The target is the BRCT domain of DNA ligase from Brevibacillus brevis.

Target sequence: GADLPFSGKTIVLTGTLTQMSRQEAEEAIARLGGKVTGSVSKKTDLVIAGEKAGSKLEKAEKLGVAVMDEAGFLQVLESNA

Starting antibody Fv, with VH and VL each numbered sequentially: VH: EVQLVQSGAEVKKPGASVKVSCKASGYTFTDYYMHWVRQAPGQGLEWIGYIDPEDGSTTYRRKFQGRVTMTADTSTSTVYMELSSLRSEDTAVYYCARGVGEDNDYAFGYWGQGTLVTVSS VL: DVQVTQSPSSLSASVGDRVTITCRSSQSLSLNKGYNFLSWYLHKPGKAPQLLIYEASTLESGVPDRFSGSGSGTDFTLTISSLQPEDFATYYCQQSLLNPLTFGQGTKVEIK

Modelled complex:
């Protein structure tokens, strides 16, 4: 419902996820109320960074956008299974 | 200025493959998805899928899964779309497209000029 | 898949006319916090499509203000307040909430 963990959020995936594909992550985020986008801006609510994340993570840090690693993402998924 | 420049028209026989290129300039290539959209004669617009040039990850419309491959070459800022096992109904103009940006990657503000692919016996 | 259906499929109009085109979605495109995942394009033969409106009502840079978009949820409208000669074209709506991204069937605006 209205309290889903990603409700109303735009989320950028960057780097390589080791436990799922980008498409699987996108579907999971959608199920939890969020929308995956590809470009980082001040409007971006969260960046989920996998291994070897690059310029999108750097941009998120410069703009002060919240960052979550894959472990944190998996914990959100497990807590809302 | 953002520019998307595509390779030229192709004529193919059924069963062949075609590879269309889209060279991007005027922005940071790896920061934005690149989409492909086609229009068959007398038909509307049909989304094919997109690639994230950052890591090469792709999302394809299900009807194209298994026949389409998108790749990106960051050294030349070029995306490629290859469509295999061509049929006459694959005759279309193929466009690459990029979103407007600012966290909106799905409203296509920038388009390539289009590549006509004709599949005929 | 989310289907978007335009009405009318075609229309004839004169320069100066007010034109409205509707787009109806098979499910709501207004996901949380009022974001509307709907865009409008203009397309002429031999040219790439041109984005006019995104997020239901945001006018793309460089697009004349005679174009406006409205609506939310499942029902959206593109309005051209005073049709110009360059506006005779086919118009498409597009939803971007869920994959696959889908376009309406198009509305051809022809000179009367």
């Amino acid at each position: 419902g209205a309290d889903l963990p990603f409700s109303g959020k735009t989320i950028v995936l960057t780097g390589t996820l080791t436990q799922m594909s980008r498409q699987e992550a996108e579907e999971a985020i959608a199920r939890l109320g969020g929308k995956v986008t590809g470009s980082v801006s001040k409007k971006t609510d969260l960046v989920i960074a996998g291994e070897k994340a690059g310029s999108k993570l750097e941009k998120a840090e410069k703009l002060g956008v919240a960052v979550m690693d894959e472990a944190g993402f998996l914990q959100v998924l497990e807590s809302n299974a | 200025e953002v520019q998307l420049v595509q390779s030229g028209a192709e004529v193919k026989k059924p069963g062949a493959s075609v590879k269309v290129s889209c060279k991007a300039s005027g922005y940071t290539f790896t920061d934005y998805y690149m989409h492909w959209v086609r229009q068959a004669p007398g038909q509307g617009l049909e989304w094919i899928g997109y690639i994230d040039p950052e890591d090469g990850s792709t999302t394809y419309r299900r009807k194209f899964q298994g026949r389409v491959t998108m790749t990106a070459d960051t050294s030349t800022s070029t995306v490629y779309m290859e469509l295999s096992s061509l049929r006459s109904e694959d005759t279309a103009v193929y466009y690459c497209a990029r979103g407007v940006g600012e966290d909106n990657d799905y409203a296509f503000g920038y388009w390539g000029q289009g590549t006509l692919v004709t599949v005929s016996s | 898949d989310v289907q978007v259906t335009q009405s009318p499929s075609s229309l004839s109009a004169s320069v100066g006319d007010r034109v409205t085109i509707t787009c109806r979605s098979s499910q709501s495109l207004s996901l949380n916090k009022g974001y509307n995942f709907l865009s409008w394009y203009l397309h002429k033969p031999g040219k790439a499509p041109q984005l006019l409106i995104y997020e239901a009502s945001t006018l793309e840079s460089g697009v004349p203000d005679r174009f406006s978009g409205s609506g939310s949820g499942t029902d959206f409208t593109l309005t051209i307040s005073s049709l110009q000669p360059e506006d005779f074209a086919t118009y498409y709506c597009q939803q971007s909430l869920l994959n696959p991204l889908t376009f309406g069937q198009g509305t051809k605006v022809e000179i009367k």

Every structure and every effect on binding described here is computed, not measured.

Problem: What does VH D103S, in CDR-H3, do to the starting design?

Solution: Predicted binding stays about the same. The aspartate hydrogen-bonds to target Thr10, Thr37 and Thr44. Serine keeps a bond to Thr44 and adds others to Ser41 and the Ser39 backbone, which may offset the losses. The substitution is not kept.

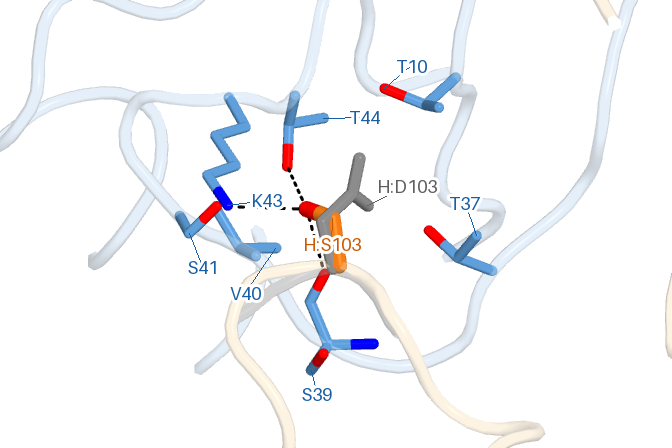
VH D103S near target Thr10, Thr37, Ser41 and Thr44, with the old side chain gray, the new one orange and target residues blue. Throughout, dashed lines are the polar contacts of just the one model drawn; the description keeps to bonds found in a majority of the models.

Problem: How does VH D103W fare with VL N32Q/K33S?

Solution: This candidate is predicted to bind far more weakly than the start, and cannot be reliably placed on the target. Tryptophan may be too bulky for the aspartate's polar niche, but the CDR-L1 substitutions near target Gly8 could also contribute.

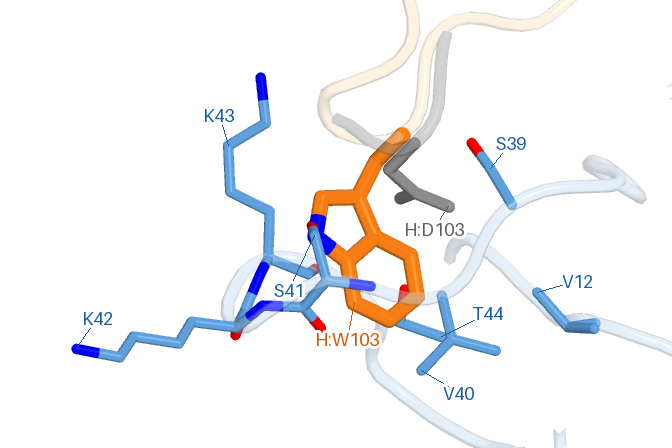
VH D103W overlaid on the earlier pose, near target Ser39, Ser41 and Lys43.

Problem: What follows from VH E54D/D105Q with VL N32H?

Solution: Together they are predicted to diminish binding sharply, leaving no dependable structure. In the start, VH Glu54 reaches target Thr14, Gly15 and Arg22, while VH Asp105 hydrogen-bonds to the target backbone at Gly38 and Ser39. Changing either side chain's length could break these bonds.

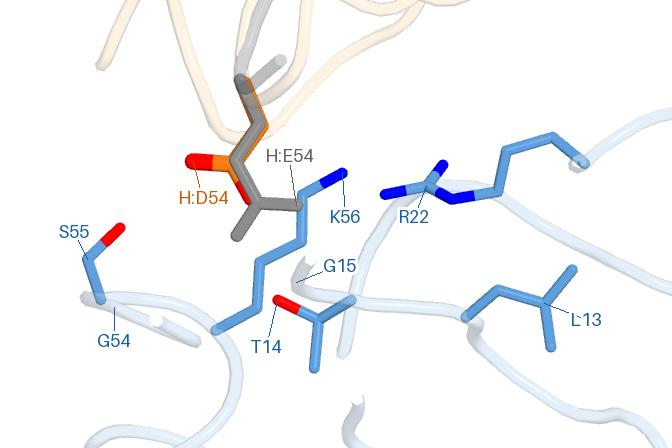
VH E54D overlaid on the earlier pose, near target Thr14, Gly15 and Arg22.

Problem: And VH E54D/T59A with VL N32S?

Solution: Much weaker binding is predicted, with an uncertain placement. VH Thr59 only grazes the target, so likelier causes are the shorter acid at VH 54 or the removal of VL Asn32, which hydrogen-bonds to target Ser7.

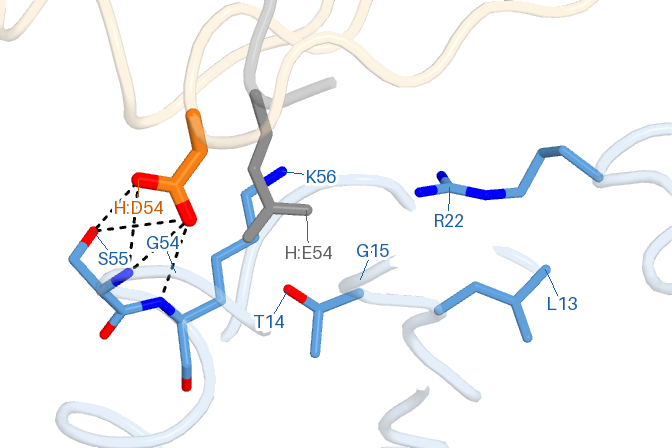
VH E54D beside target Thr14, Arg22 and Lys56.

Problem: What happens with VH Y50V/Y106P and VL L97W?

Solution: The set is predicted to diminish binding greatly, and its contacts are unresolved. Valine cannot reproduce the hydrogen bond from VH Tyr50 to target Glu26. Proline removes the VH Tyr106 ring from target Lys35 and Thr37 and may bend CDR-H3, while tryptophan adds bulk where the VL backbone meets that lysine.

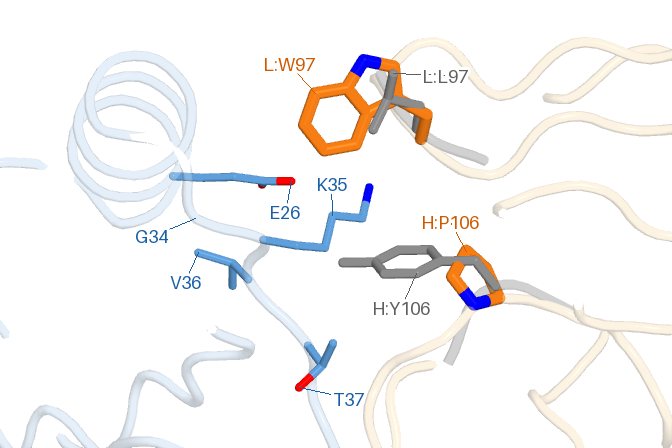
VL L97W and VH Y106P overlaid on the earlier pose, near target Glu26, Lys35 and Thr37.

Problem: How does VH N104P/D105G with VL F37Y compare with the start?

Solution: It is predicted to bind far more weakly, and no convincing complex emerges. Glycine removes the side chain that bonds to target Gly38 and Ser39, and a proline-glycine pair may reshape CDR-H3. The effect of the VL tyrosine cannot be separated.

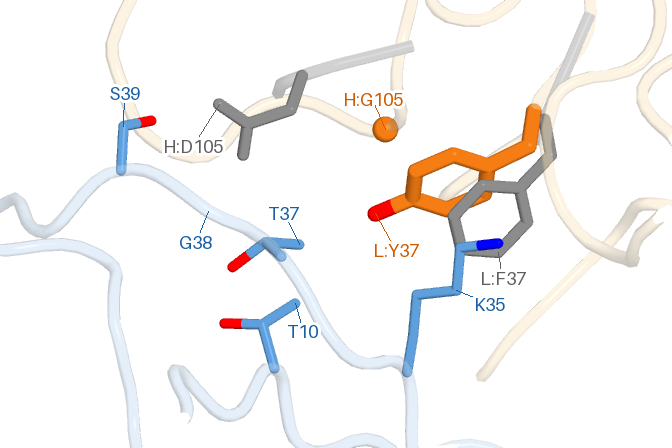
VH D105G and VL F37Y overlaid on the earlier pose, near target Lys35, Gly38 and Ser39.

Problem: What does VL L31F, in CDR-L1, do alone?

Solution: It is predicted to boost binding. Leucine only brushes target Gly33, whereas phenylalanine lies against Gly8, Lys9, Gly34 and Lys35. Exposed glycine backbone and the hydrocarbon stems of lysines plausibly suit a flat ring. This becomes the best design so far.

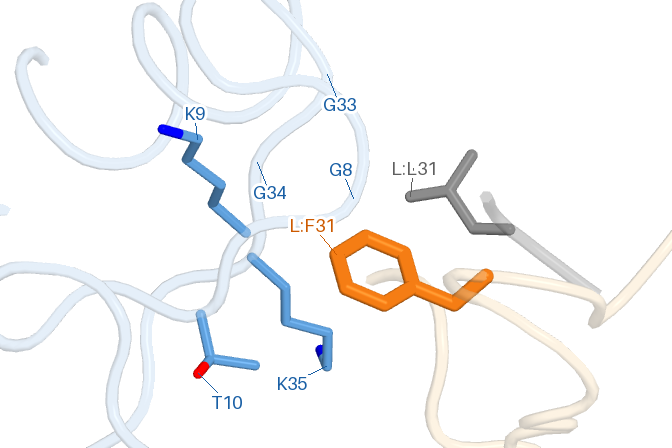
VL L31F beside target Gly8, Lys9, Gly34 and Lys35.

Problem: What comes of adding VH Y33F/S57Y/D103S?

Solution: The candidate is predicted to bind more tightly, and all three substitutions carry forward. In CDR-H2, VH Ser57 touches only target Arg22, while tyrosine spreads along the helix over Arg22, Gln23 and Glu26 and hydrogen-bonds to Gln23. VH Phe33 loses a bond to the target backbone but still rests on Thr37 and Gly38. VH Ser103 bonds to target Ser39, Ser41 and Thr44, and the VH Glu54 salt bridge moves from target Arg22 to Lys56. The wider helix contact may explain the gain, though this candidate does not isolate it.

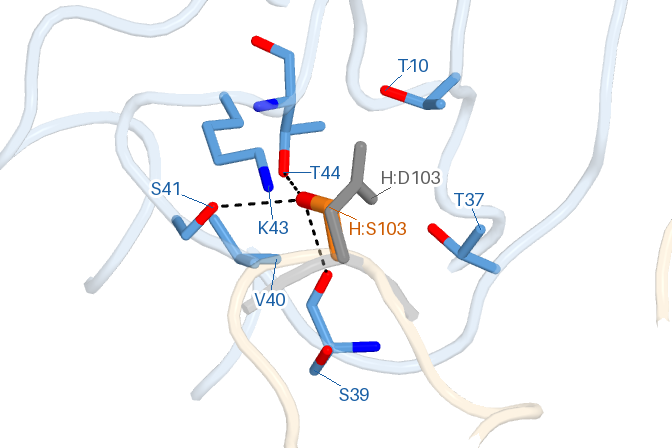
VH D103S beside target Ser39, Ser41 and Thr44.

Problem: Where does VH E54D/Y57K with VL N32G lead?

Solution: Predicted binding falls steeply, with no trustworthy placement. Aspartate may fall short of target Thr14 and Lys56, lysine brings a positive charge near target Arg22, and glycine removes a side chain resting on target Gly8.

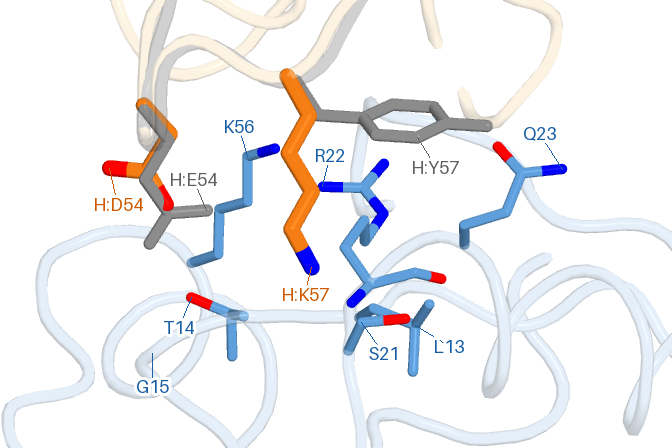
VH E54D/Y57K overlaid on the earlier pose, near target Thr14, Arg22 and Lys56.

Problem: What is the effect of VH Y57S/Y106Q with VL F31L?

Solution: These are predicted to diminish binding severely. VH Ser57 retreats to target Arg22, and VL Leu31 covers only target Gly8. VH Gln106 hydrogen-bonds to target Lys35 but gives up the tyrosine's packing and its bond to the target's Val36 backbone. Losing so much aromatic surface probably outweighs the new polar contacts.

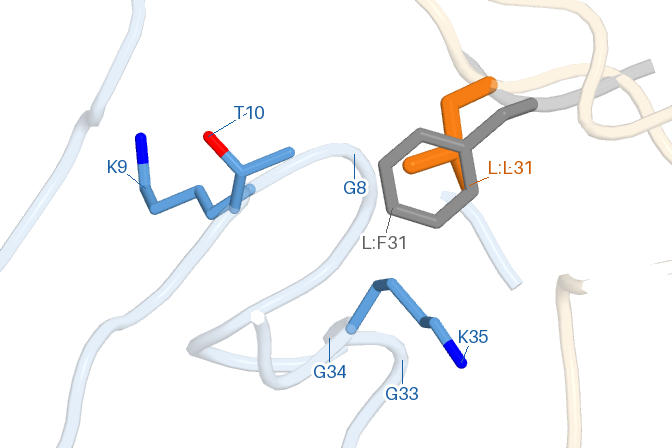
VL F31L beside target Gly8, Lys9 and Lys35.

Problem: How about VH Y32D with VL Y35D/F37L?

Solution: Predicted binding is essentially unchanged, and the candidate is not kept. VH Asp32 has little contact with target Ser39, where the tyrosine rested, and VL Asp35 loses a faint contact with target Lys43. VL Leu37 still leans on target Lys35, suggesting that this contact does not require a ring.

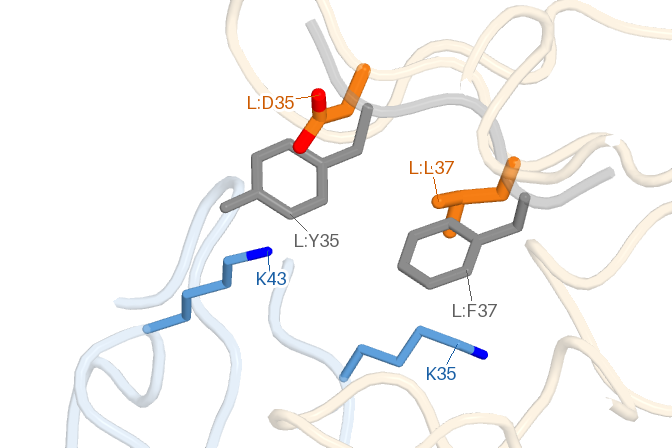
VL Y35D/F37L with target Lys35 and Lys43.

Problem: What does VL N32G/T58I/S96L do?

Solution: It is predicted to boost binding and becomes the best design so far. VL Gly32 has less contact with target Gly8 than the asparagine did, VL Ile58 just reaches target Lys43, and VL Leu96 retains the backbone hydrogen bond to target Lys35. VL Phe31 gains contact with target Thr10, while VH Ser103 loses its bonds to target Ser39. These shifts do not clearly explain the gain.

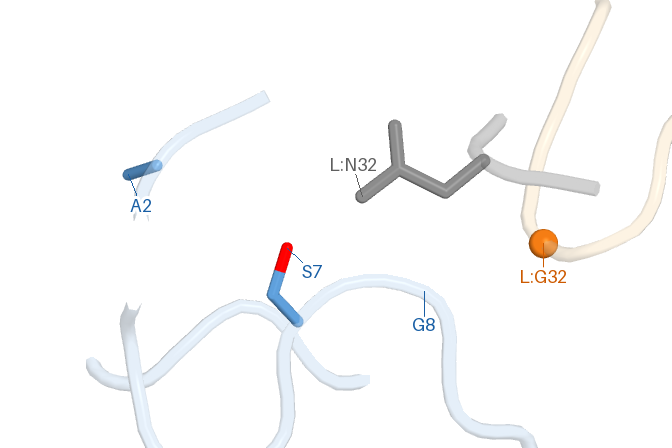
VL N32G beside target Ser7 and Gly8.

Problem: What if VH Y57S is combined with VL F31L/Y35K?

Solution: The result is predicted to bind much more weakly and has no reliable structure. It removes rings from the target's Arg22 helix and from its Gly8 and Gly34 loops. VL Tyr35 now rests on target Lys43, so lysine there may add repulsion.

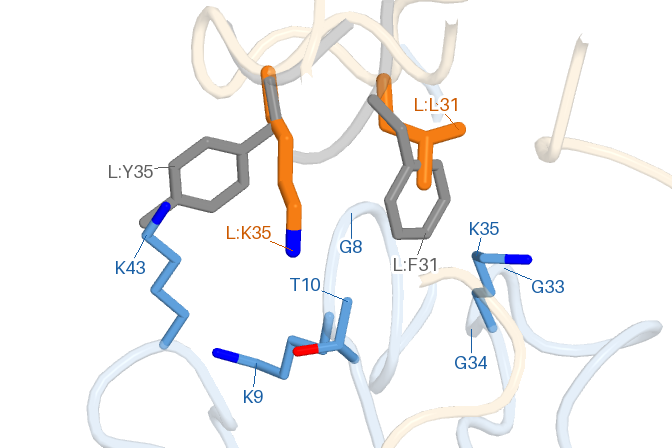
VL F31L/Y35K overlaid on the earlier pose, near target Gly8, Gly34 and Lys43.

Problem: How does VH Y57K fare by itself?

Solution: This one substitution is predicted to diminish binding drastically. The new contacts are uncertain, but lysine probably both forfeits the ring's packing on the helix and repels target Arg22.

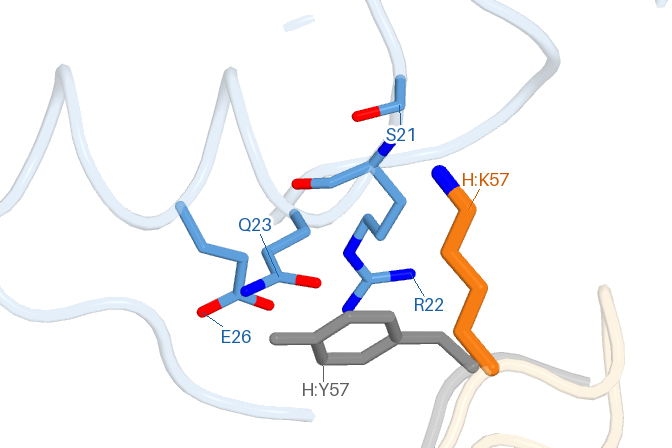
VH Y57K overlaid on the earlier pose, near target Arg22, Gln23 and Glu26.

Problem: What results from VH F33Y/Y57S with VL F37A?

Solution: The candidate is predicted to bind more weakly. VH Tyr33 sits on target Thr37 and Gly38 just as phenylalanine does, so the other substitutions seem likelier causes. VH Ser57 lets go of target Gln23 and Glu26, and VL Ala37 no longer reaches target Lys35.

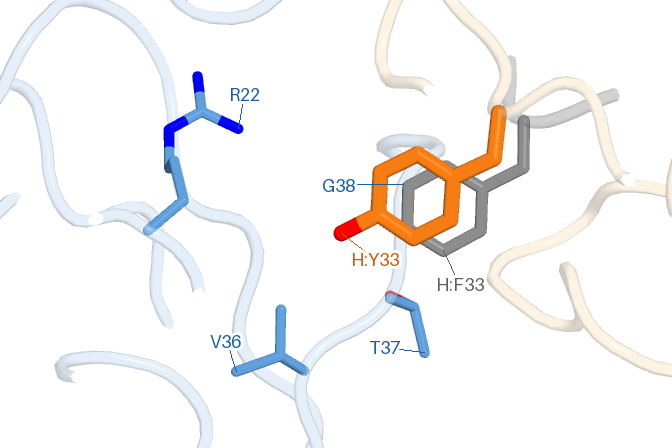
VH F33Y beside target Thr37 and Gly38.

Problem: What does VH T30Q, in CDR-H1, do?

Solution: Predicted binding holds level, and threonine stays. Either side chain only skims target Ser55 and Lys56. A new hydrogen bond from VH Tyr32 to target Lys59 brings no evident benefit.

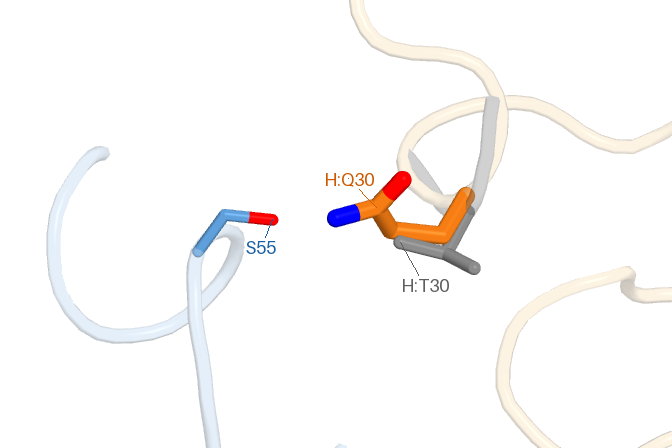
VH T30Q beside target Ser55.

Problem: And VH Y57S with VL F37Y/L97Y?

Solution: The combination is predicted to diminish binding. Both VL positions keep their contacts with target Lys35, one by packing and the other through its backbone. That points to VH Ser57, which covers less of the helix than tyrosine.

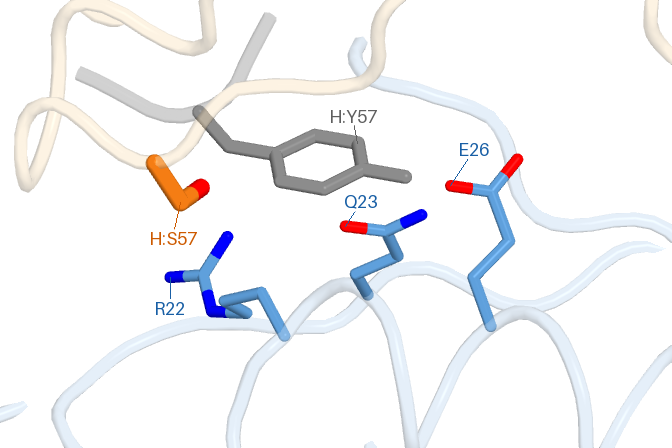
VH Y57S beside target Arg22, Gln23 and Glu26.

Problem: What does VH Y57S do alone?

Solution: It is predicted to diminish binding. Serine keeps contact with target Arg22 but loses Gln23 and Glu26. Among other shifts, VH Tyr50 regains its bond to target Glu26 and the VH Glu54 salt bridge returns to target Arg22, without making up the loss. This isolates the value of VH Tyr57. Serine costs less than lysine, consistent with an extra penalty for positive charge.

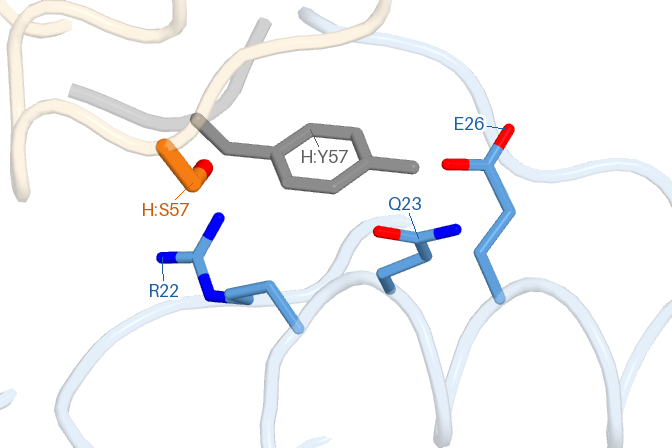
VH Y57S with target Arg22, Gln23 and Glu26.

The best design overall carries VH Y33F/S57Y/D103S and VL L31F/N32G/T58I/S96L. It is predicted to bind far more tightly than the start, with a confidently modelled interface.

Final sequence: VH: EVQLVQSGAEVKKPGASVKVSCKASGYTFTDYFMHWVRQAPGQGLEWIGYIDPEDGYTTYRRKFQGRVTMTADTSTSTVYMELSSLRSEDTAVYYCARGVGESNDYAFGYWGQGTLVTVSS VL: DVQVTQSPSSLSASVGDRVTITCRSSQSLSFGKGYNFLSWYLHKPGKAPQLLIYEASILESGVPDRFSGSGSGTDFTLTISSLQPEDFATYYCQQLLLNPLTFGQGTKVEIK

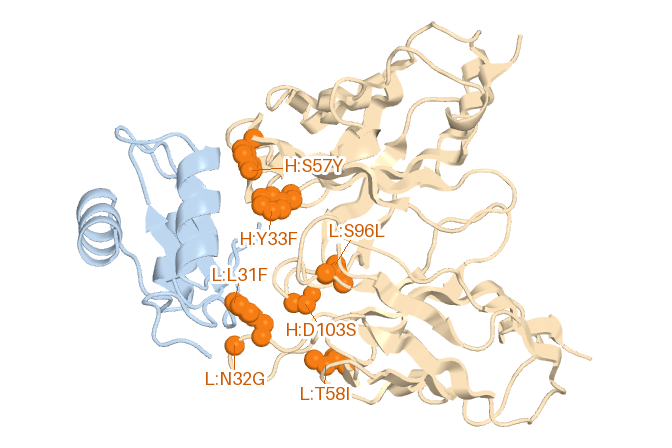
The final complex, with the target pale blue, the binder pale orange and side chains that differ from the start as orange spheres.

Against this target, the predictions favor aromatic rings at two positions, each supported by a single substitution: VL Phe31 across the target's Gly8 and Gly34 loops, and VH Tyr57 along target Arg22, Gln23 and Glu26. The favored design also keeps CDR-H2 acidic, with VH Asp52, Glu54 and Asp55 meeting the charges of target Arg22 and Lys56. VH Phe33 rests on the target's Thr37 to Ser39 loop, to which VH Asn104 and Asp105 hydrogen-bond. Target Lys35 is held by the backbone of VL 96 and 97 and by a sizeable hydrophobic side chain at VL 37, while VL Tyr35 and Glu55 engage target Lys43.

The predictions argue most directly against lysine or serine at VH 57 and against leucine in place of VL Phe31. Shortening VH Glu54, replacing VH Asp105 or Tyr106, and putting tryptophan at VH 103 also look risky, although those changes appear only alongside others.